# Changing a minibinder against a HicB family antitoxin

The target was the type II toxin-antitoxin system HicB family antitoxin from Vagococcus.

Target sequence: MKKIYPAVFSEEEAGGYYIQFPDLEGNGTQGDTLEEGLDFASDYLGIVLSDLVEHNESLPKPSNIKDISVKDDEFVTLIEVDLSEYIQDNRLSRTNTNIPVWLKTRAEKQGINFSKLLTEALMNKLEV

Starting binder sequence: MSILQRLLKAPPEEQYAAYREVAENGRDELTPRILAFVKRQFRFHVAPKVSPEEAEEVERLFDQ

Predicted starting complex, target first:
């Protein structure tokens, strides 16, 4: 369950980075090095998004990276998180469903993964 | 509104009180990952704006 959002890294005079997500609530995070900043940014993203999911909220739409303006001491990058690592109840559950036989047969012959497709469709419908 | 959302959305003048309330009364509802995150956010954004005594009190409440 991969999510990708842009973040703005601002270089601090004393060294290190202040990091803000244009699409998320809160004041962002910071790190003493680029590596720490990337780790804390990924953690910030995972925690904030998973909290929204677990409280029945939709996720904000990510801004397009090219629409984000930055200053001379700033750069924008994409932060990726696997949201499944943050959701407490990510257990699989069996669901029975009925579909037309001609559709089921055709889909099986093409090797379609029904569970994956249904999960993706539900996530899209719920905007998560 | 979740505890986390209340902290993230708190305006600057309400942040100290919001973090203190969570440290005092909401700490046990936080997972270890979220607790560590909340402590880090307090240190980054709130602690520099209050007295050292105020910052230390909230940190003690989180660590009890």
């Amino acid at each position: 369950m991969k999510k990708i959002y842009p973040a703005v890294f601002s270089e601090e005079e004393a060294g290190g980075y202040y990091i803000q997500f244009p699409d998320l609530e809160g004041n962002g995070t910071q790190g003493d090095t680029l590596e720490e900043g990337l780790d804390f940014a990924s953690d910030y993203l995972g925690i904030v998004l998973s909290d929204l999911v677990e409280h029945n909220e939709s996720l904000p739409k990510p801004s397009n990276i090219k629409d984000i303006s930055v200053k001379d001491d700033e750069f924008v990058t994409l932060i990726e998180v696997d949201l499944s690592e943050y959701i407490q109840d990510n257990r699989l559950s069996r669901t029975n469903t009925n579909i037309p036989v001609w559709l089921k047969t055709r889909a099986e012959k093409q090797g379609i993964n029904f569970s994956k497709l249904l999960t993706e469709a539900l996530m899209n419908k719920l905007e998560v | 509104m979740s505890i986390l959302q209340r902290l993230l959305k708190a305006p600057p003048e309400e942040q100290y009180a919001a973090y203190r309330e969570v440290a005092e009364n909401g700490r046990d509802e936080l997972t270890p990952r979220i607790l560590a995150f909340v402590k880090r956010q307090f240190r980054f954004h709130v602690a520099p704006k209050v007295s050292p005594e105020e910052a230390e009190e909230v940190e003690r409440l989180f660590d009890q």

Every structure and outcome described here was computed, not measured.

## Trial 1: Q5N+L8A

The short version for Q5N+L8A: likely worse binding. In the binder's first helix, Q5 had hydrogen-bonded to target D51, and L8 had rested against target E25, G26 and V48. The shorter N5 and A8 only grazed the surface, suggesting that reach mattered at one or both positions. The starting design remained the parent sequence, the best so far and the base for the next trial.

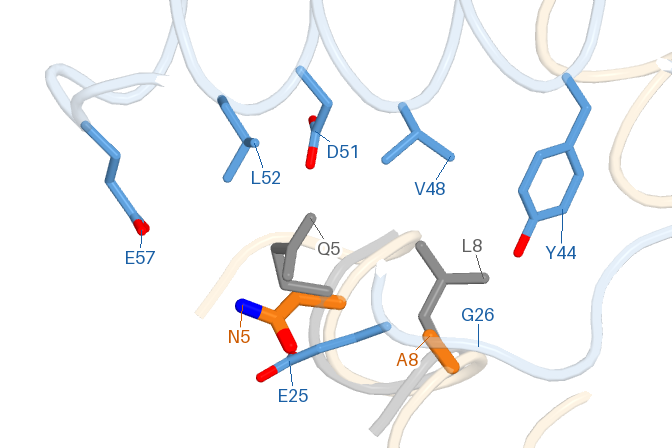
Q5N and L8A near target E25, G26, V48 and D51, with old side chains gray, new ones orange and target residues blue. The close-ups each come from a single predicted structure, whose polar contacts are dashed; the text counts only contacts that most of the models share.

## Trial 2: Q15E+T31L+F44M

In the Q15E+T31L+F44M variant, predicted recognition of the target was far poorer. Binder E15, in the second helix, gained a hydrogen bond to target N27, and loop residue L31 settled against target Y86 and Q88. In the third helix, M44 kept phenylalanine's contact with target Q30 but traded T29 for G31 and F40. Meanwhile, binder L4 lost target I47 and D51, so the local gains may have come at the expense of the overall fit.

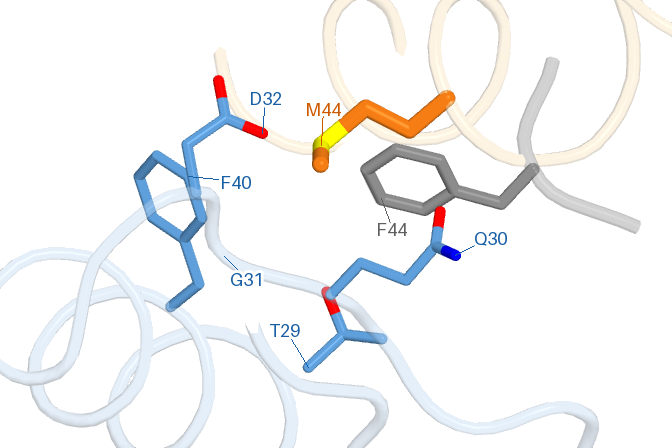
F44M beside target T29, Q30, G31 and F40.

## Trial 3: T31E+R33N+F37M

Next to the parent sequence, T31E+R33N+F37M was predicted to bind far worse. R33, in the binder's third helix, had lain against target I47 and Y86 and hydrogen-bonded to the E85 backbone. The short N33 gave up nearly all of that. Binder M37 still met target Y44 and I47, though without an aromatic ring, and E31 leaned on target Q88. Losing the long arginine or the ring could each have contributed.

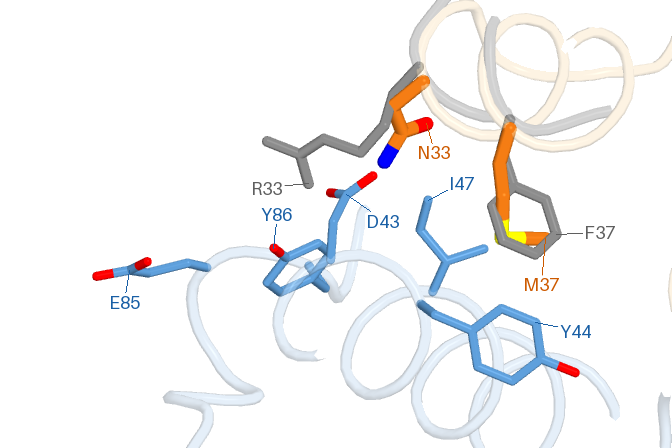
R33N and F37M with target Y44, I47, E85 and Y86.

## Trial 4: M1E+L4I+G26Q

For M1E+L4I+G26Q, the short version was likely better binding. The contacts did not explain why. Binder I4 touched target I47 and D51, just as leucine had. At the start of the binder, E1 merely brushed target H55, and position 26 in the second helix made no lasting contact before or after. Glutamine generally suits a helix better than glycine, but no change was tested alone. All three were carried into the new parent sequence.

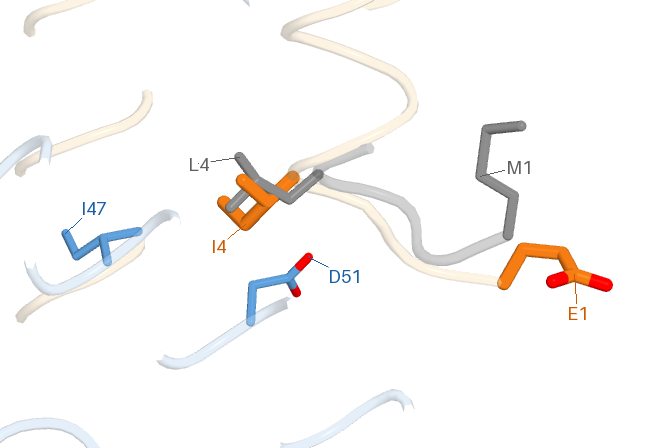
L4I and M1E, shown with target I47 and D51.

## Trial 5: K9E+I34L+R40N

With K9E+I34L+R40N, modelled recognition of the target was poorer. Binder K9, in the first helix, had sat against target E25, and glutamate there put two negative charges together. In the third helix, N40 lost arginine's salt bridge to target D43 and its contact with target F40, while L34 gained a contact with target I47. Removing positive charges opposite acidic residues was a plausible cost.

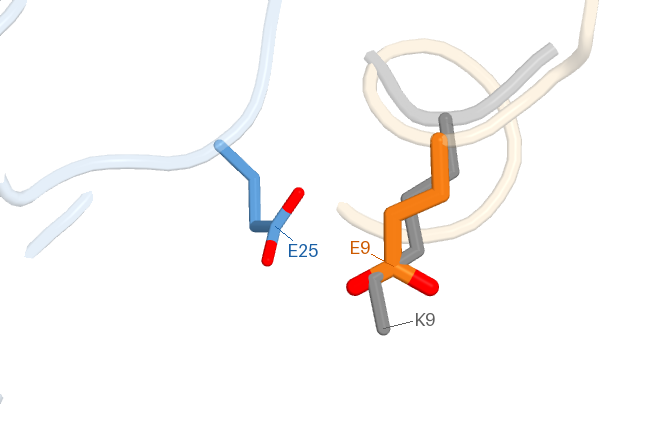
K9E next to target E25.

## Trial 6: I4A+I34T+R40L

Compared with the parent sequence, I4A+I34T+R40L was expected to bind far worse. The binder could not be placed reliably, so its new contacts were unknown. On chemistry alone, alanine offered less than binder I4 had to target I47 and D51, and leucine could not replace the salt bridge from binder R40 to target D43. Binder I34 had only skimmed target Q88.

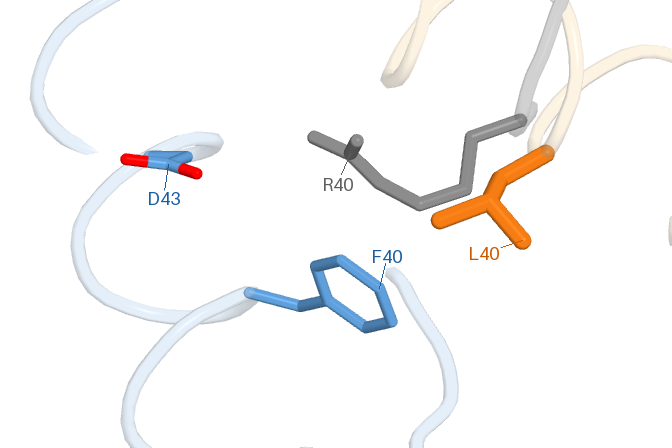
R40L with target F40 and D43.

## Trial 7: S2N+F37M+F44Y

The short version for S2N+F37M+F44Y: likely much worse binding. In the binder's opening loop, N2 kept serine's hydrogen bond to target D51 and added one to H55. Binder M37 held target I47 but lost target Y44. The new tyrosine at binder position 44 kept target Q30 while leaving T29 and F40 for Y18 and a hydrogen bond to E12. The added polar contacts apparently did not repay the lost packing.

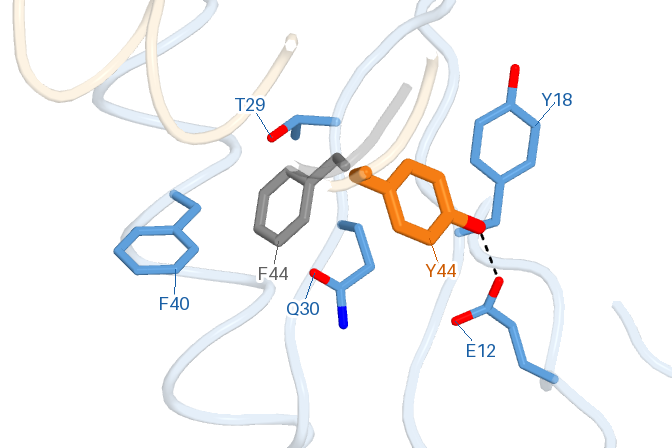
F44Y among target E12, Y18, T29, Q30 and F40.

## Trial 8: I4Y+R33F+F44L

In the I4Y+R33F+F44L variant, computed recognition was far poorer, and no trustworthy arrangement of the complex emerged to explain it. Tyrosine may have been too bulky where binder I4 had met target I47 and D51. Phenylalanine could not supply the hydrogen bond from binder R33 to the target's E85 backbone, and leucine removed the ring that had covered target T29, Q30 and F40.

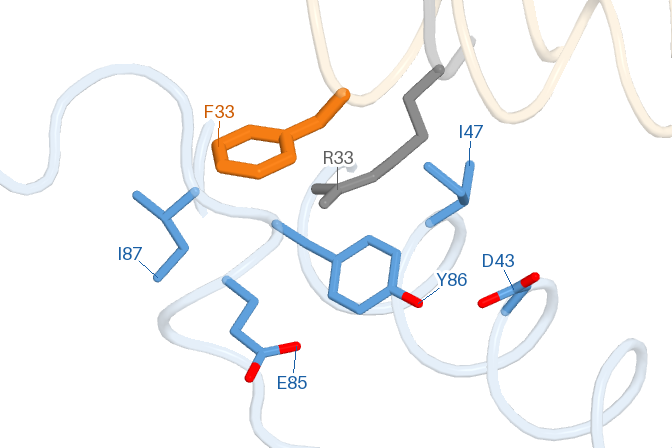
R33F near target I47, E85 and Y86.

## Trial 9: L8Y+R33Q+R40K

Next to the parent sequence, L8Y+R33Q+R40K was predicted to bind far worse. Each new side chain did only part of the old one's job. Binder Y8 kept target G26 and V48 but not Y44. Binder Q33 kept target Y86 but lost I47 and the E85 backbone bond. Binder K40 still touched target F40 but formed no salt bridge with D43, suggesting that arginine's reach and shape mattered as well as its charge.

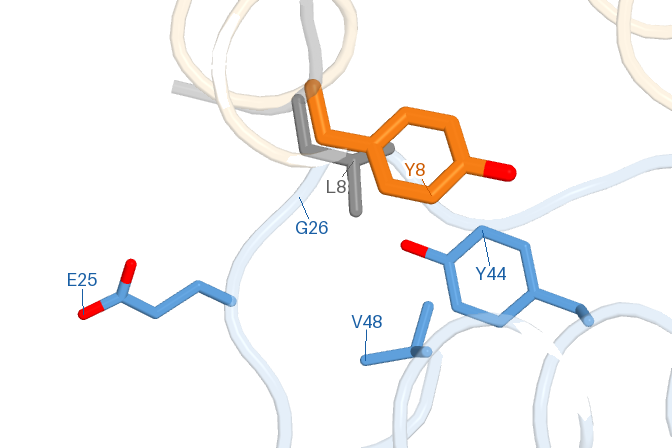
L8Y against target E25, G26, Y44 and V48.

## Trial 10: I4L+F37A

In short, I4L+F37A likely made binding much worse. Restoring leucine at binder position 4 preserved the contacts with target I47 and D51. Binder A37 still reached target I47 but lost Y44, which the phenylalanine ring had pressed against. Since the starting design had accommodated L4, the missing aromatic contact was the likelier cause of so large a drop.

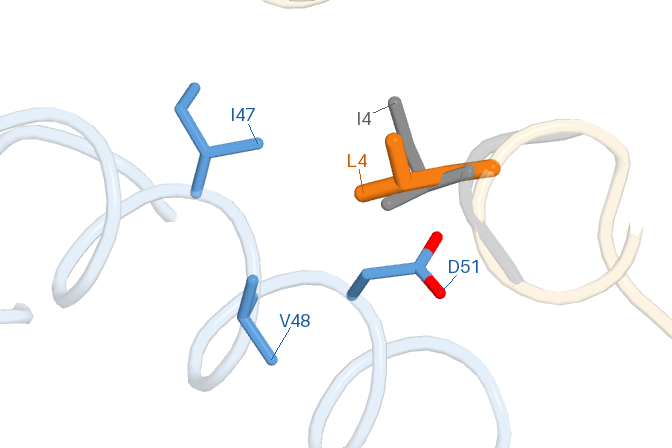
I4L beside target I47, V48 and D51.

## Trial 11: T31K+I34T+R40F

In the T31K+I34T+R40F variant, predicted recognition was far poorer. Binder K31 found a salt bridge with target E54, while T34 hardly reached target I47. Phenylalanine at binder position 40 stayed against target F40 but could not pair with D43. Binder I4, L8 and F44 also lost some packing. A new salt bridge elsewhere seemed to be no substitute for the original arrangement.

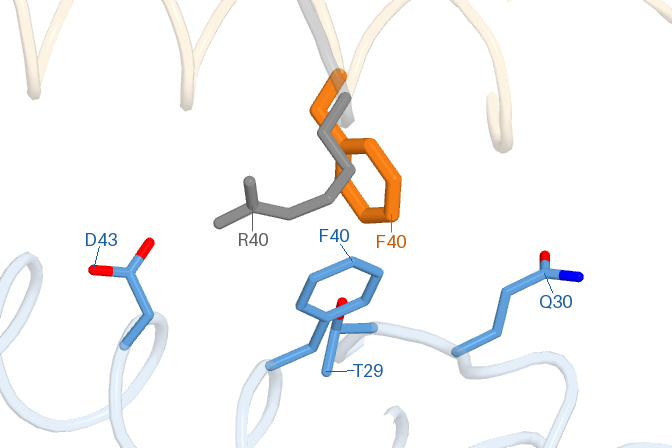
R40F with target T29, Q30, F40 and D43.

## Trial 12: S2T+I4M+R33Y

Against the parent sequence, S2T+I4M+R33Y was modelled as binding far worse. Binder T2 kept serine's contacts with target D51 and H55, and M4 held target D51 but lost I47. Binder Y33 stayed on target I47 and Y86, exchanging the E85 backbone bond for hydrogen bonds to D43 and Y86. These modest shifts did not clearly explain the large drop, though losing a positive charge near acidic residues may have contributed.

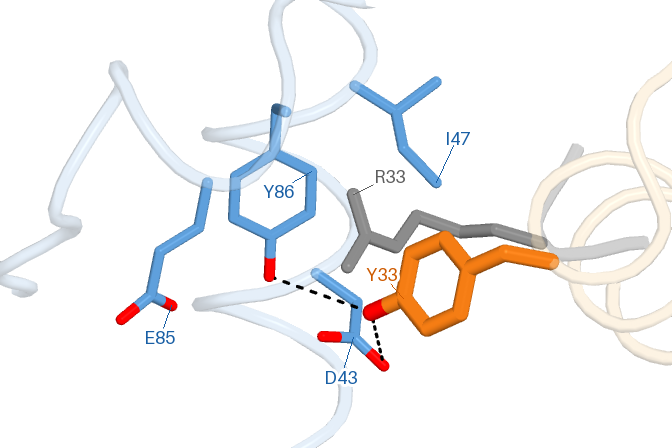
R33Y among target D43, I47, E85 and Y86.

## Trial 13: K9R+F37A

The short version for K9R+F37A: likely far worse binding. Binder R9 added a salt bridge to lysine's contact with target E25, but A37 again lost target Y44. Nearby, binder R33 left target I47 and the E85 backbone for a salt bridge with the E85 side chain. A second large drop involving F37A strengthened the case for the ring, without isolating it.

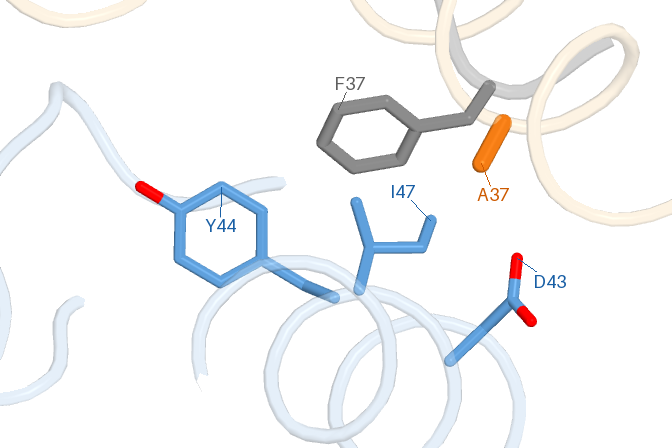
F37A facing target D43, Y44 and I47.

## Trial 14: I4L+Q5L+F37A

With I4L+Q5L+F37A, recognition of the target was expected to be far poorer. The binder's placement was too uncertain to read contacts from. Leucine at binder position 5 could not make glutamine's hydrogen bond to target D51. However, I4L+F37A had already fared very badly without it, so this trial said little about position 5.

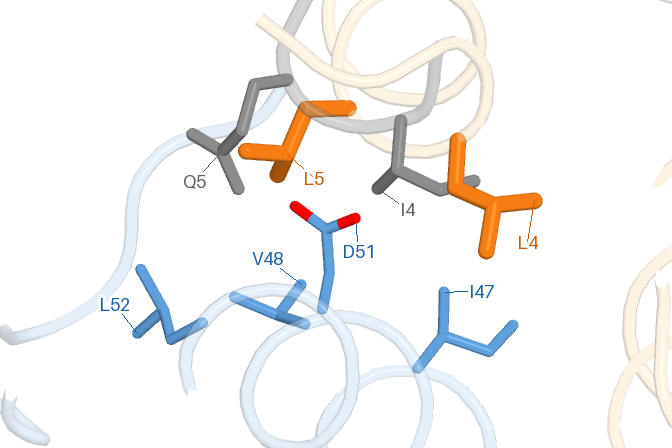
Q5L and I4L near target I47, V48, D51 and L52.

## Trial 15: Q5M+F44Q

Next to the parent sequence, Q5M+F44Q was predicted to bind better. Binder M5 gave up the hydrogen bond to target D51 and lay against E25 and the hydrophobic L52. Binder Q44 made the opposite trade: it lost the ring's packing against target T29 and F40, stayed on Q30, and hydrogen-bonded to T29 and the Q30 backbone. Its own backbone also bonded to target Q30.

Methionine plausibly suited the nonpolar patch, and glutamine the polar groups of the target's strand, though their contributions could not be separated. Both changes joined the parent sequence.

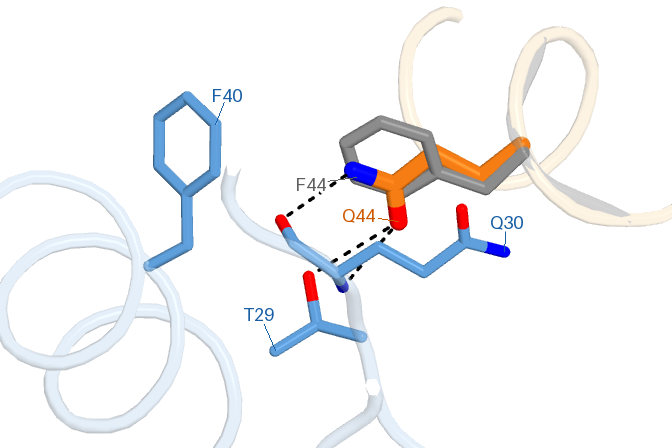
F44Q alongside target T29, Q30 and F40.

## Trial 16: L8A+I34L+H45F

For L8A+I34L+H45F, the short version was likely worse binding. Binder A8 kept target E25 but lost G26 and Y44, while L34 gained target I47. In the third helix, F45 spread over target Y18 and N27 through Q30, but lacked histidine's hydrogen bond to the G28 backbone. Binder Q44 also lost the bond from its backbone to target Q30. Broader coverage apparently did not offset those bonds and the missing leucine.

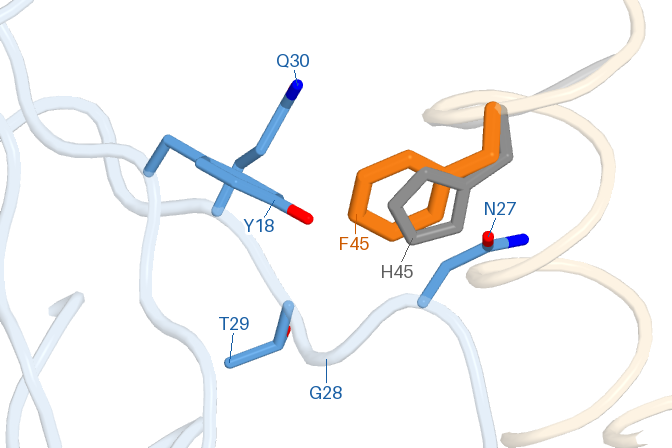
H45F over target Y18, N27, G28, T29 and Q30.

## Trial 17: K9M+F37L+Q44M

In the K9M+F37L+Q44M variant, modelled recognition was far poorer. Binder M9 still touched target E25, but without a complementary charge, and L37 still met target Y44 and I47, but without a ring. Binder M44 rested on target T29 and Q30 with none of glutamine's hydrogen bonds. Keeping the same neighbours seemed insufficient once the chemistry changed.

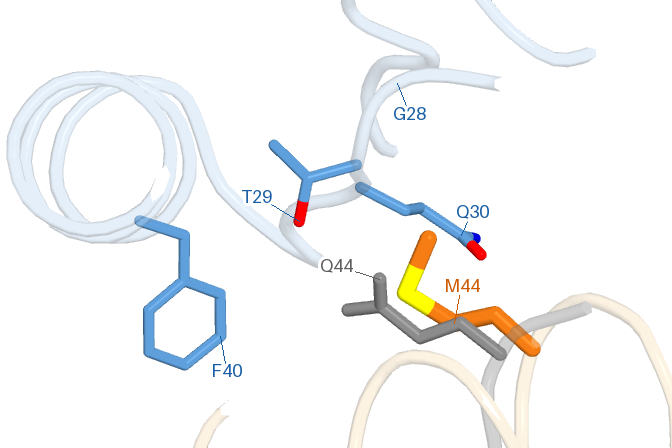
Q44M beside target G28, T29, Q30 and F40.

## Trial 18: S2W+I4D+L8N

Compared with the parent sequence, S2W+I4D+L8N was predicted to bind far worse. Binder W2 lost serine's hydrogen bond to target D51 and its contact with H55. Binder D4 left target D51 to bond with N27, and N8 retained only target G26. Binder M5 and K9 both came away from target E25. The first helix appeared to have shifted, perhaps partly because the new aspartate was repelled by target D51.

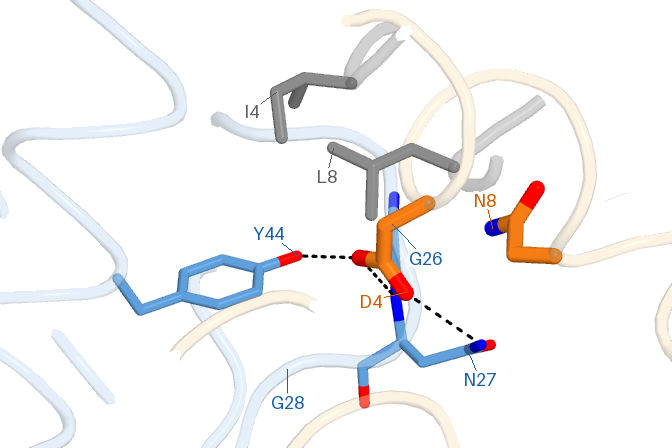
L8N and I4D near target G26, N27, G28 and Y44, with the old binder laid onto the new pose.

## The final design

The best design came from trial 15 and carried M1E+L4I+Q5M+G26Q+F44Q. It was predicted to bind far better than the starting design, and its interface was modelled with confidence.

Final binder sequence: ESIIMRLLKAPPEEQYAAYREVAENQRDELTPRILAFVKRQFRQHVAPKVSPEEAEEVERLFDQ

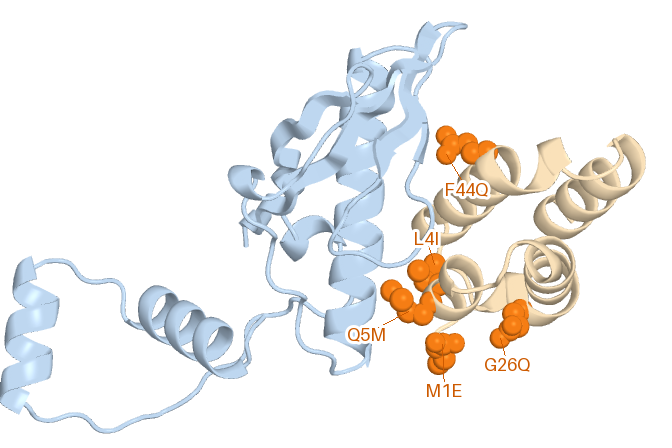
The whole final complex, with the target pale blue, the binder pale orange and side chains that differ from the start as orange spheres.

## What this target wanted from a binder

The binder's first and third helices carried most of the modelled interface. Because changes always came in groups, preferences at single positions were inferred.

In and just before the first helix, the predictions favored a small polar S2 for target D51 and H55, followed by nonpolar side chains: I4 against target D51, M5 against target E25 and L52, and L8 across target E25, G26 and Y44. Binder K9 placed a positive charge beside target E25.

In the third helix, they favored arginine at 33 for target I47, Y86 and the E85 backbone, phenylalanine at 37 for target Y44 and I47, and arginine at 40 for target F40 and D43. Further along, polar side chains fitted: Q44 bonded to target T29 and Q30, while H45 and the never-varied Q41 bonded to the target's G28 backbone.

The predictions argued against shrinking binder L8, replacing R33, F37 or R40, and putting acidic side chains opposite target E25 or D51. Extra contacts elsewhere did not rescue the variants that made those changes.